# Engineering a nanobody against a sensory transduction regulator

The target, a sensory transduction regulator from Streptosporangiaceae: MTPSPPVVRPDRQLVEEILNELELGYTVDSEGDLAIATPQLTVYFLFGQEGALFTVRTFYERKFSVADKPKLLTALNEWNVDTVWPKVYAYTQDNGVVRVIGDSQLYCGAGVTREHLTTVIAHWTRSAIRFHRWLTDRLAYEIG

The starting binder, a nanobody (VHH): EVQLVESGGGLVQAGGSLRLSCVASGITVATSHLAWYRQPPGNERDWVATISIYGIKYADSVKGRFTVSRDNAKNTLYLQMNSLEPEDTATYYCWDKFLRIWGQGTLVTVSS

Predicted structure:
Amino acid sequence: MTPSPPVVRPDRQLVEEILNELELGYTVDSEGDLAIATPQLTVYFLFGQEGALFTVRTFYERKFSVADKPKLLTALNEWNVDTVWPKVYAYTQDNGVVRVIGDSQLYCGAGVTREHLTTVIAHWTRSAIRFHRWLTDRLAYEIG
Amino acid sequence: EVQLVESGGGLVQAGGSLRLSCVASGITVATSHLAWYRQPPGNERDWVATISIYGIKYADSVKGRFTVSRDNAKNTLYLQMNSLEPEDTATYYCWDKFLRIWGQGTLVTVSS
Repeated sequence: MTPSPPVVRPDRQLVEEILNELELGYTVDSEGDLAIATPQLTVYFLFGQEGALFTVRTFYERKFSVADKPKLLTALNEWNVDTVWPKVYAYTQDNGVVRVIGDSQLYCGAGVTREHLTTVIAHWTRSAIRFHRWLTDRLAYEIG
Repeated sequence: EVQLVESGGGLVQAGGSLRLSCVASGITVATSHLAWYRQPPGNERDWVATISIYGIKYADSVKGRFTVSRDNAKNTLYLQMNSLEPEDTATYYCWDKFLRIWGQGTLVTVSS
């Protein structure tokens, strides 16, 4: 009988260590949340339910108009049908600006190994970037 | 559209209490990532408190004096401010971090 590898619930310190191992630059914002910020997207690492709900949430910096929202929503639905992560969705601010968010989530109630979490973080940060590129290409001739 | 509307600001004596409200529309307060920030006159906005499904956090300067809460039925976020000091004088804003939406602000003035 082989011993099980150790498991932990994700927390800020563990994810900081993993980001350093992966050579992914990050900041800590005024609320204490870890983020990878670029001109195109900002990736947040969030720890719900005392680490049982691990979320990688991406805020996409591109702004859309309400007039373009139907075309945007069609593109987002296509992505969500064909792709597991991130789940992408749009919202409209009260000033009429439409924004996109992408979420990738893992339930860690029984914990996860460090290696598993490292793989998830590497995969999901790449997936966040892949969505940005996909959306740019998908909308290139529809919105401008 | 998503909108955040603050109210409850006013003039209060040092040592006093005040409760601010932030009524939300277009989002569900129960699952949103909401925060209070404040901007003292002539200064930048400072973080005060956050409430979300990820827990509740306070800035060190307000711990033990301020309490953030929500009323899900009224879709409203509250900030209860006790033991107010003149340095708490500021415009207070409700903020949704991930939607990047500010309210209009409500002014709190604490007199000596």

All structures and binding outcomes here are computed predictions, with none measured experimentally. Residues are numbered sequentially along each chain rather than by an antibody scheme.

The site has three neighboring parts. An acidic turn, formed by target Asp29, Glu31 and Asp33, meets all three of the nanobody's binding loops, CDR1 to CDR3. A sheet face bearing target Tyr44, Leu46, Arg57 and Phe59 supports the CDR3 side chains. Finally, the strand and loop running from target Tyr91 to Asp94 form hydrogen bonds with the binder's backbone.

Each mutant is made from the current lead, initially the starting nanobody, and compared with it. Mutations are always in the binder and carry forward only when a mutant becomes the lead.

## The acidic turn and the sheet face

The first mutant combines Ala35→Tyr, Thr50→Lys and Ile101→Thr. Ala35 grazes target Glu31, Thr50 hydrogen-bonds to that glutamate, and binder Ile101 rests against target Gln93. Predicted affinity is far lower. The nanobody has no reliable placement, so no single mutation can be blamed, although the larger tyrosine and lysine may crowd the turn.

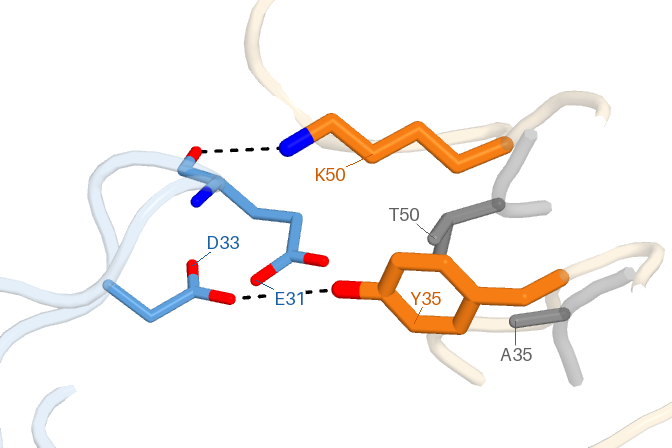
Thr50→Lys and Ala35→Tyr near target Glu31 and Asp33, with old side chains gray, new ones orange and target residues blue. These views use one predicted model apiece and draw its polar contacts as dashes; the text counts only contacts that most of the models share.

Next come Ile53→Met, Lys57→Glu and Arg100→Ile. Ile53 has no steady partner, while Lys57 forms a salt bridge with target Asp33 and bonds to the Glu31 backbone. Arg100 lies against target Phe59, pairs with Glu61 and bonds through its backbone to Gln93, though it sits near the like charge of target Arg99. The combination is predicted to impair binding severely. No dependable complex emerges; plausibly, the loss of salt bridges and a new negative charge beside the acidic turn both contribute.

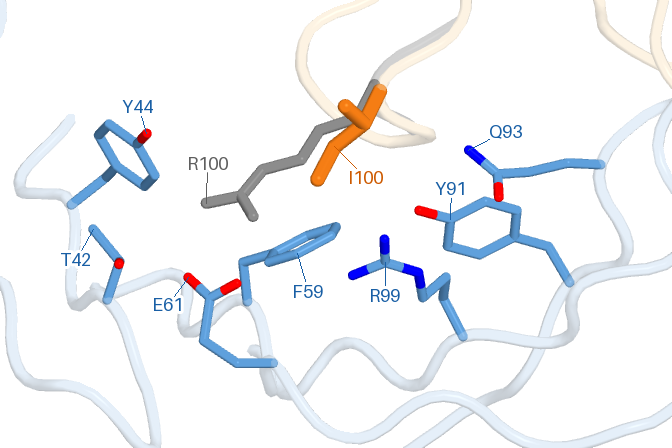
Arg100→Ile, laid onto the earlier design's pose, near target Phe59, Glu61, Gln93 and Arg99.

Phe98→Met alone replaces a ring that lies across target Tyr44, Leu46 and Arg57, at a position whose backbone bonds to Tyr91. The modelled interaction gets weaker. Methionine still reaches Leu46 and Arg57 but loses Tyr44 and the backbone bond, suggesting that in this pose it covers the sheet less well.

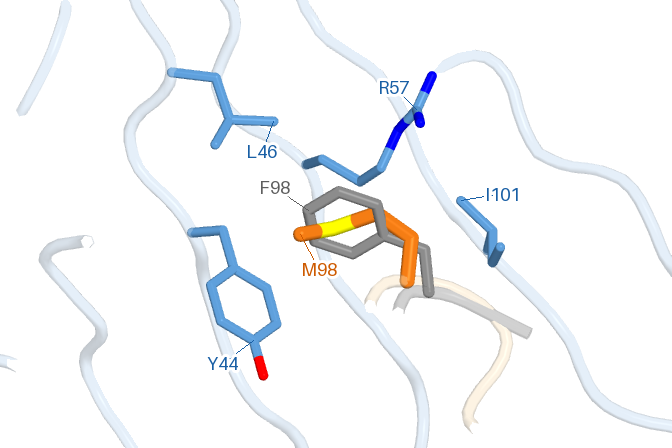
Phe98→Met against target Tyr44, Leu46 and Arg57.

Another mutant carries Ile53→Val, Phe98→Val and Ile101→Met, altering the unengaged CDR2 position, the ring on the sheet and the contact with target Gln93. It is predicted to destabilize the complex greatly. Its binding geometry is uncertain. Valine may be too short to span the sheet, but its effect is not isolated.

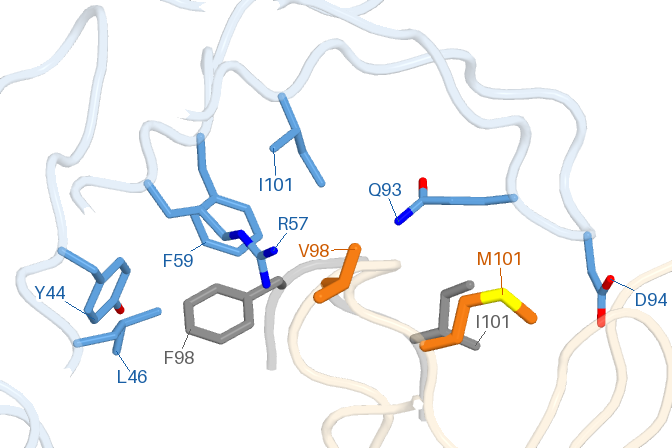
Phe98→Val and Ile101→Met with target Tyr44, Leu46, Arg57 and Gln93.

His33→Tyr changes a CDR1 residue that hydrogen-bonds to target Glu31. This mutation is predicted to improve binding, and the mutant becomes the current lead. Tyr33 leans on target Asp33 and hydrogen-bonds to it, perhaps because the longer side chain reaches further across the turn. The gain comes despite lost backbone bonds from binder Val2 to target Asp94 and from binder Leu99 to target Tyr91.

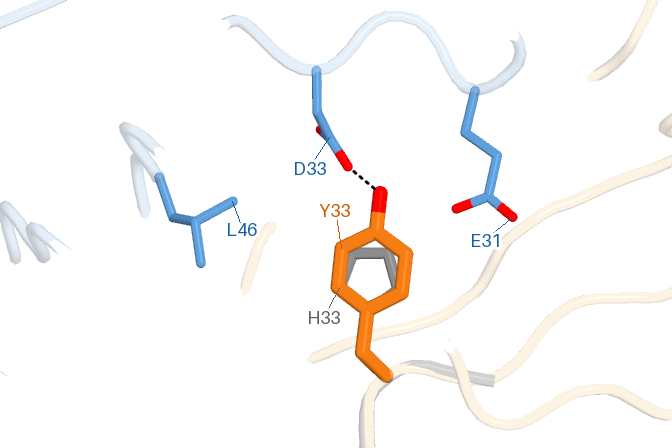
His33→Tyr beside target Glu31, Asp33 and Leu46.

Ala35→Lys, Phe98→Trp and Leu99→Phe follow together. Ala35 only brushes target Glu31, Phe98 covers the sheet, and Leu99 touches target Tyr91 while its backbone bonds to Gln93. The modelled interaction gets much weaker. There is no trustworthy pose to inspect. All three side chains grow, so crowding is possible, but its source cannot be assigned.

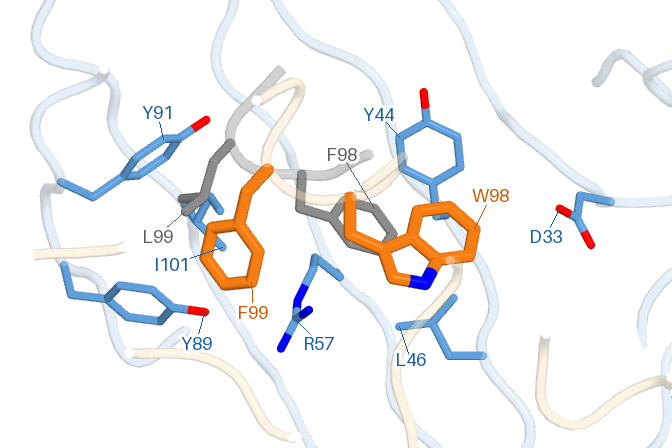
Phe98→Trp and Leu99→Phe among target Tyr44, Leu46, Arg57 and Tyr91.

The next mutant joins Tyr33→Arg, Ile53→Pro and Phe98→Met. Beforehand, Tyr33 bonds to target Asp33, Ile53 skims target Gly48, Gln49 and Leu53, and Phe98 contacts target Tyr44, Leu46 and Arg57. Predicted affinity is higher, and all three mutations enter the current lead.

The nanobody shifts on the target. Arg33 forms a salt bridge with target Asp33, Met98 lies on target Tyr44 and Leu46, and Pro53 has no lasting contact. Binder Tyr54 now meets target Arg12 and Gly32, and binder Lys57 bonds to the target Ser30 backbone, while binder Tyr37 releases Ser30 and Glu31. The new charge pair is an attractive explanation, since Phe98→Met alone was unfavorable, but proline or the shifted pose could also be responsible.

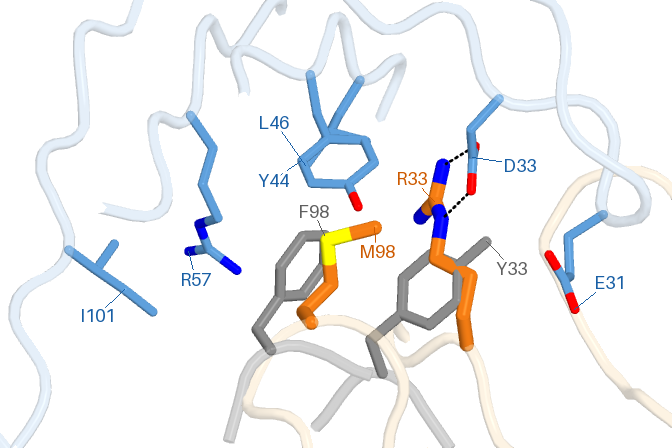
Phe98→Met and Tyr33→Arg with target Glu31, Asp33, Tyr44 and Leu46.

## CDR3 from the Tyr91 strand to the turn

Leu99→Ile alters a residue that now rests on target Tyr91 and makes backbone hydrogen bonds to Tyr91 and Gln93. It is predicted to diminish binding sharply. Isoleucine keeps the Tyr91 contacts and reaches target Ile101, but the Gln93 bond disappears, as does a backbone bond from binder Trp102 to target Asp94. Branching closer to the main chain may disturb the alignment of CDR3 along this strand.

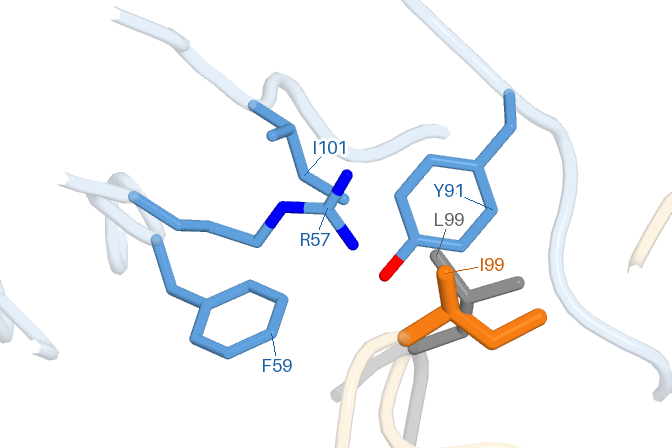
Leu99→Ile near target Phe59, Tyr91 and Ile101.

Tyr54→Trp, Met98→His and Ile101→Tyr together replace the residues touching target Arg12 and Gly32, Tyr44 and Leu46, and Gln93, respectively. Predicted affinity is much lower. The mutant cannot be placed with confidence, leaving the cause open between bulkier rings and a more polar residue on the sheet.

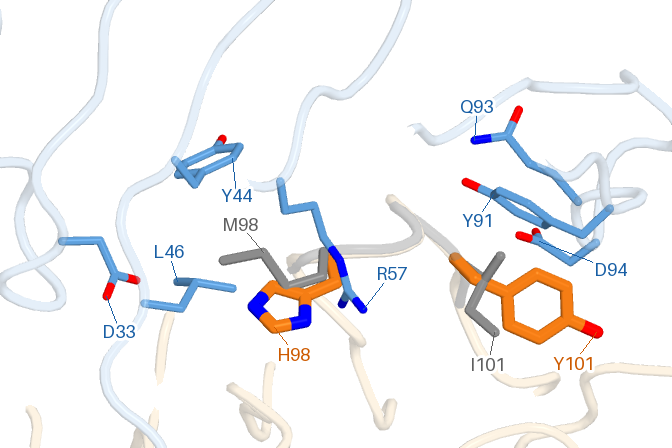
Met98→His and Ile101→Tyr, laid onto the earlier design's pose, near target Tyr44, Leu46 and Gln93.

Lys97→Arg changes a residue that forms salt bridges with target Asp29, Glu31 and Asp33 while lying against Glu31 and Tyr44. The mutation is predicted to impair binding. Arginine keeps the aspartate bridges and still touches Glu31, but loses the Glu31 bridge and the Tyr44 contact; binder Leu99 gains contact with target Ile101. Lysine's compact ammonium group probably fits among the carboxylates better than a broad, flat guanidinium.

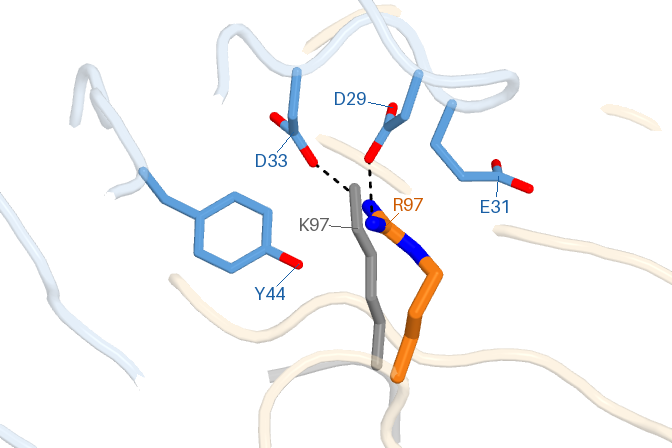
Lys97→Arg among target Asp29, Glu31, Asp33 and Tyr44.

Lys97→Asn, Leu99→Lys and Ile101→Ala change that same lysine along with the residues resting on target Tyr91 and Gln93. The set is predicted to destabilize the complex severely. No convincing pose remains. Likely contributors are the missing charge at the acidic turn, a new charge in a nonpolar contact and reduced packing from alanine.

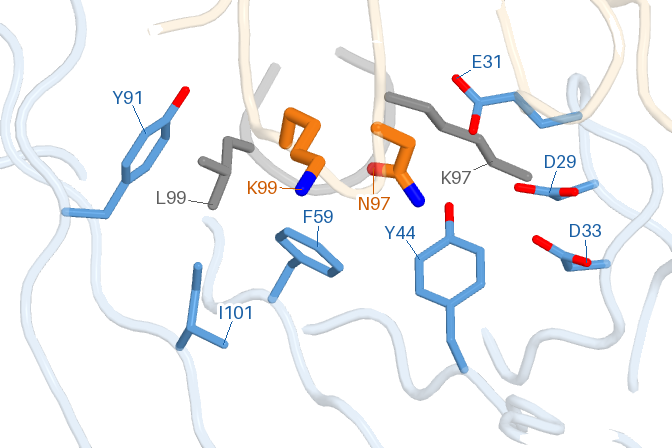
Lys97→Asn and Leu99→Lys with target Asp29, Glu31, Asp33 and Tyr91.

## The CDR2 flank and neighboring CDR3 contacts

Tyr54→Lys replaces the ring lying against target Arg12 and Gly32. The modelled interaction gets weaker. Lysine retains only Gly32, and binder Lys97 stops packing against target Glu31, although binder Leu99 picks up target Ile101. An aromatic face probably suits Arg12 better than another positive charge does.

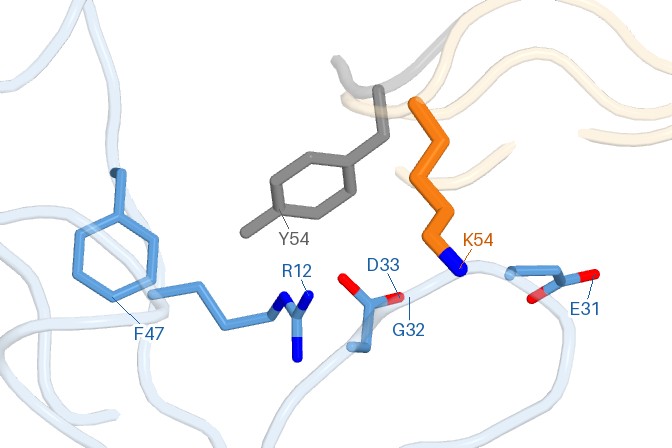
Tyr54→Lys near target Arg12, Glu31 and Gly32.

Ser52→Glu changes a small residue at the fringe of target Glu31. Predicted affinity is far lower. Glutamate finds no steady partner, binder Tyr54 leaves target Arg12 and Gly32, and binder Lys57 loses its bond to target Ser30. Binder Arg33 gains a salt bridge to target Glu31, and binder Tyr37 bonds again to Ser30 and Glu31, but these do not compensate. Repulsion from the acidic turn, or simply added bulk, may displace CDR2.

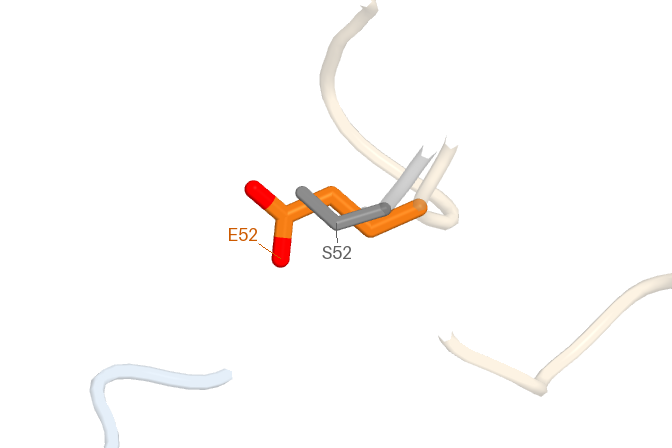
Ser52→Glu, with the old binder laid onto the new pose and no target residue near enough to draw.

Leu99→Phe now appears alone, at the position that touches target Tyr91 and bonds through its backbone to Tyr91 and Gln93. It is predicted to boost binding and joins the current lead. Phenylalanine preserves those contacts and adds target Ile101. Isoleucine also reached that residue, so the advantage seems to lie in extending the packing while keeping the backbone bonds. The earlier triple mutant containing Leu99→Phe gave no sign of this benefit.

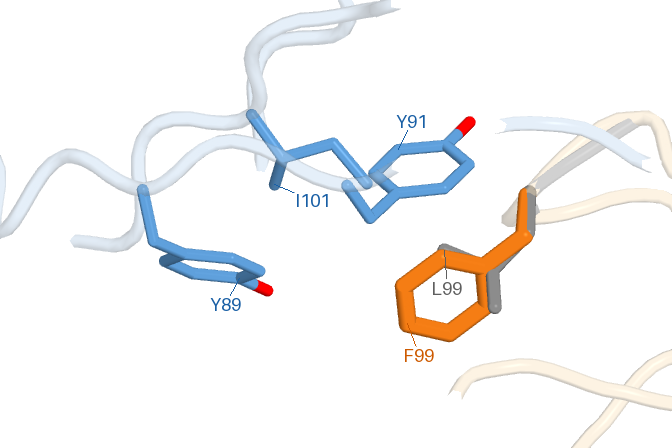
Leu99→Phe beside target Tyr89, Tyr91 and Ile101.

Lys97→Arg returns in this new background, where lysine still bridges target Asp29, Glu31 and Asp33 and touches Tyr44. It is predicted to diminish binding greatly. Arginine again gives up the Glu31 bridge and Tyr44. Binder Arg33 and Trp102 also lose packing against target Glu31 and Asp94, respectively, while binder Tyr54 gains target Asp33. The repeated result suggests that shape matters here as well as charge.

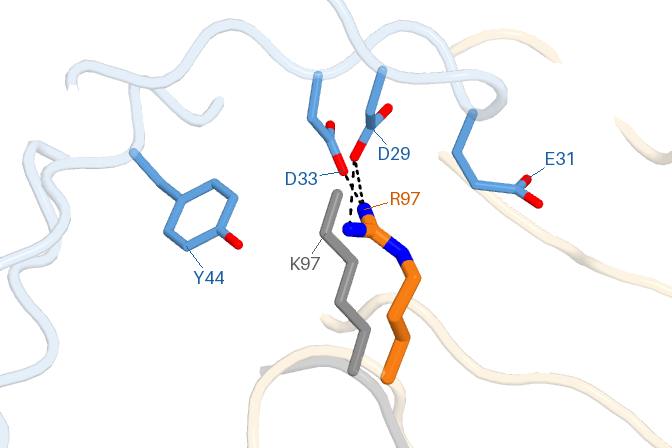
Lys97→Arg with target Asp29, Glu31, Asp33 and Tyr44.

Ser52→Arg replaces a serine that, in the current lead, hydrogen-bonds to the backbone of target Glu31. The modelled interaction gets much weaker. Arginine keeps that bond and adds a salt bridge to target Asp33, and some framework contacts appear. However, binder Arg33 no longer lies against Glu31 and Asp33, and binder Val2 leaves target Tyr91. The two arginines may compete for space. Since both charges fare poorly at position 52, size is the likelier common problem.

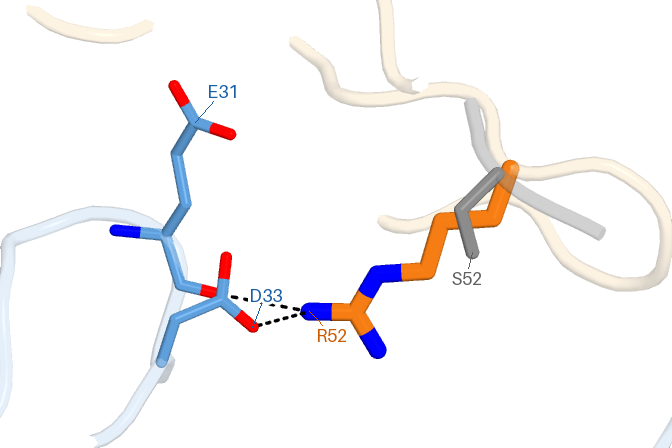
Ser52→Arg near target Glu31 and Asp33, with the old binder laid onto the new pose.

Tyr54→Asp again changes the ring beside target Arg12 and Gly32. It is predicted to impair binding severely. Aspartate merely brushes target Phe47 and Gly48 and forms no pair with Arg12. Binder Arg33 loses its packing at the turn, and binder Ser52 loses its bond there. Taken with the lysine result, this suggests that the ring helps seat CDR2, and that a negative charge near the turn carries an extra cost.

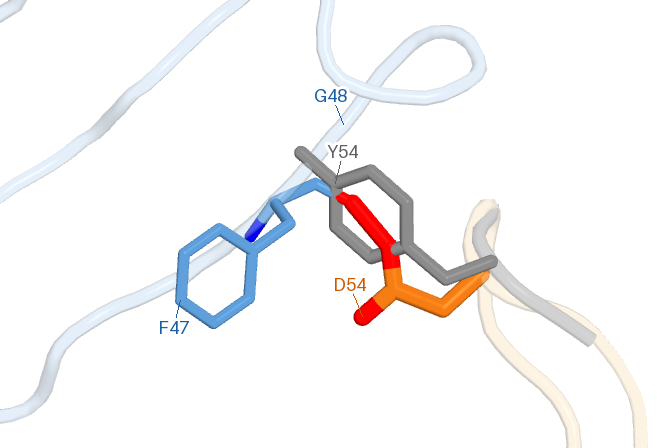
Tyr54→Asp near target Phe47 and Gly48, with the old binder laid onto the new pose.

## The whole interface

The best design carries His33→Arg, Ile53→Pro, Phe98→Met and Leu99→Phe. Its predicted affinity is far higher than that of the starting nanobody, and its interface is modelled with confidence.

Its sequence: EVQLVESGGGLVQAGGSLRLSCVASGITVATSRLAWYRQPPGNERDWVATISPYGIKYADSVKGRFTVSRDNAKNTLYLQMNSLEPEDTATYYCWDKMFRIWGQGTLVTVSS

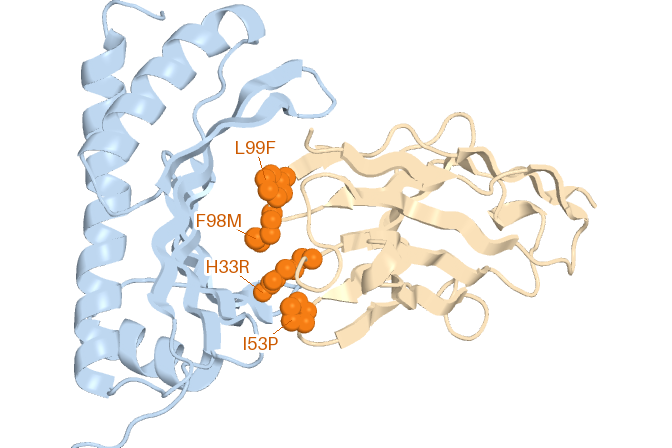
The final complex, with the target pale blue, the binder pale orange and side chains that differ from the start shown as orange spheres.

At the acidic turn, the predictions favor precisely placed positive charge. Binder position 97 prefers lysine to arginine among target Asp29, Glu31 and Asp33. Position 33 suits a long side chain that reaches target Asp33: tyrosine helps by itself, and arginine belongs to the best combination. Nearby, the predictions favor a small serine at binder position 52 and tyrosine at 54, against target Arg12 and Gly32.

On the sheet, they favor a sizeable hydrophobic residue at binder position 98 over target Tyr44 and Leu46, with phenylalanine preferred in the starting pose and methionine accommodated in the shifted one. Position 99 does best with phenylalanine against target Tyr91 and Ile101. Binder Phe99, Arg100 and Trp102 supply backbone bonds along target Tyr91 to Asp94. Binder Arg100 also pairs with target Glu61, and binder Ile101 rests on target Gln93, although neither was mutated alone.

The predictions disfavor acidic residues facing the turn, long charged side chains at position 52, a charge in place of the ring at 54, and branching near the backbone at 99. Above all, they favor new contacts that leave the Lys97 salt bridges and the CDR3 backbone bonds intact.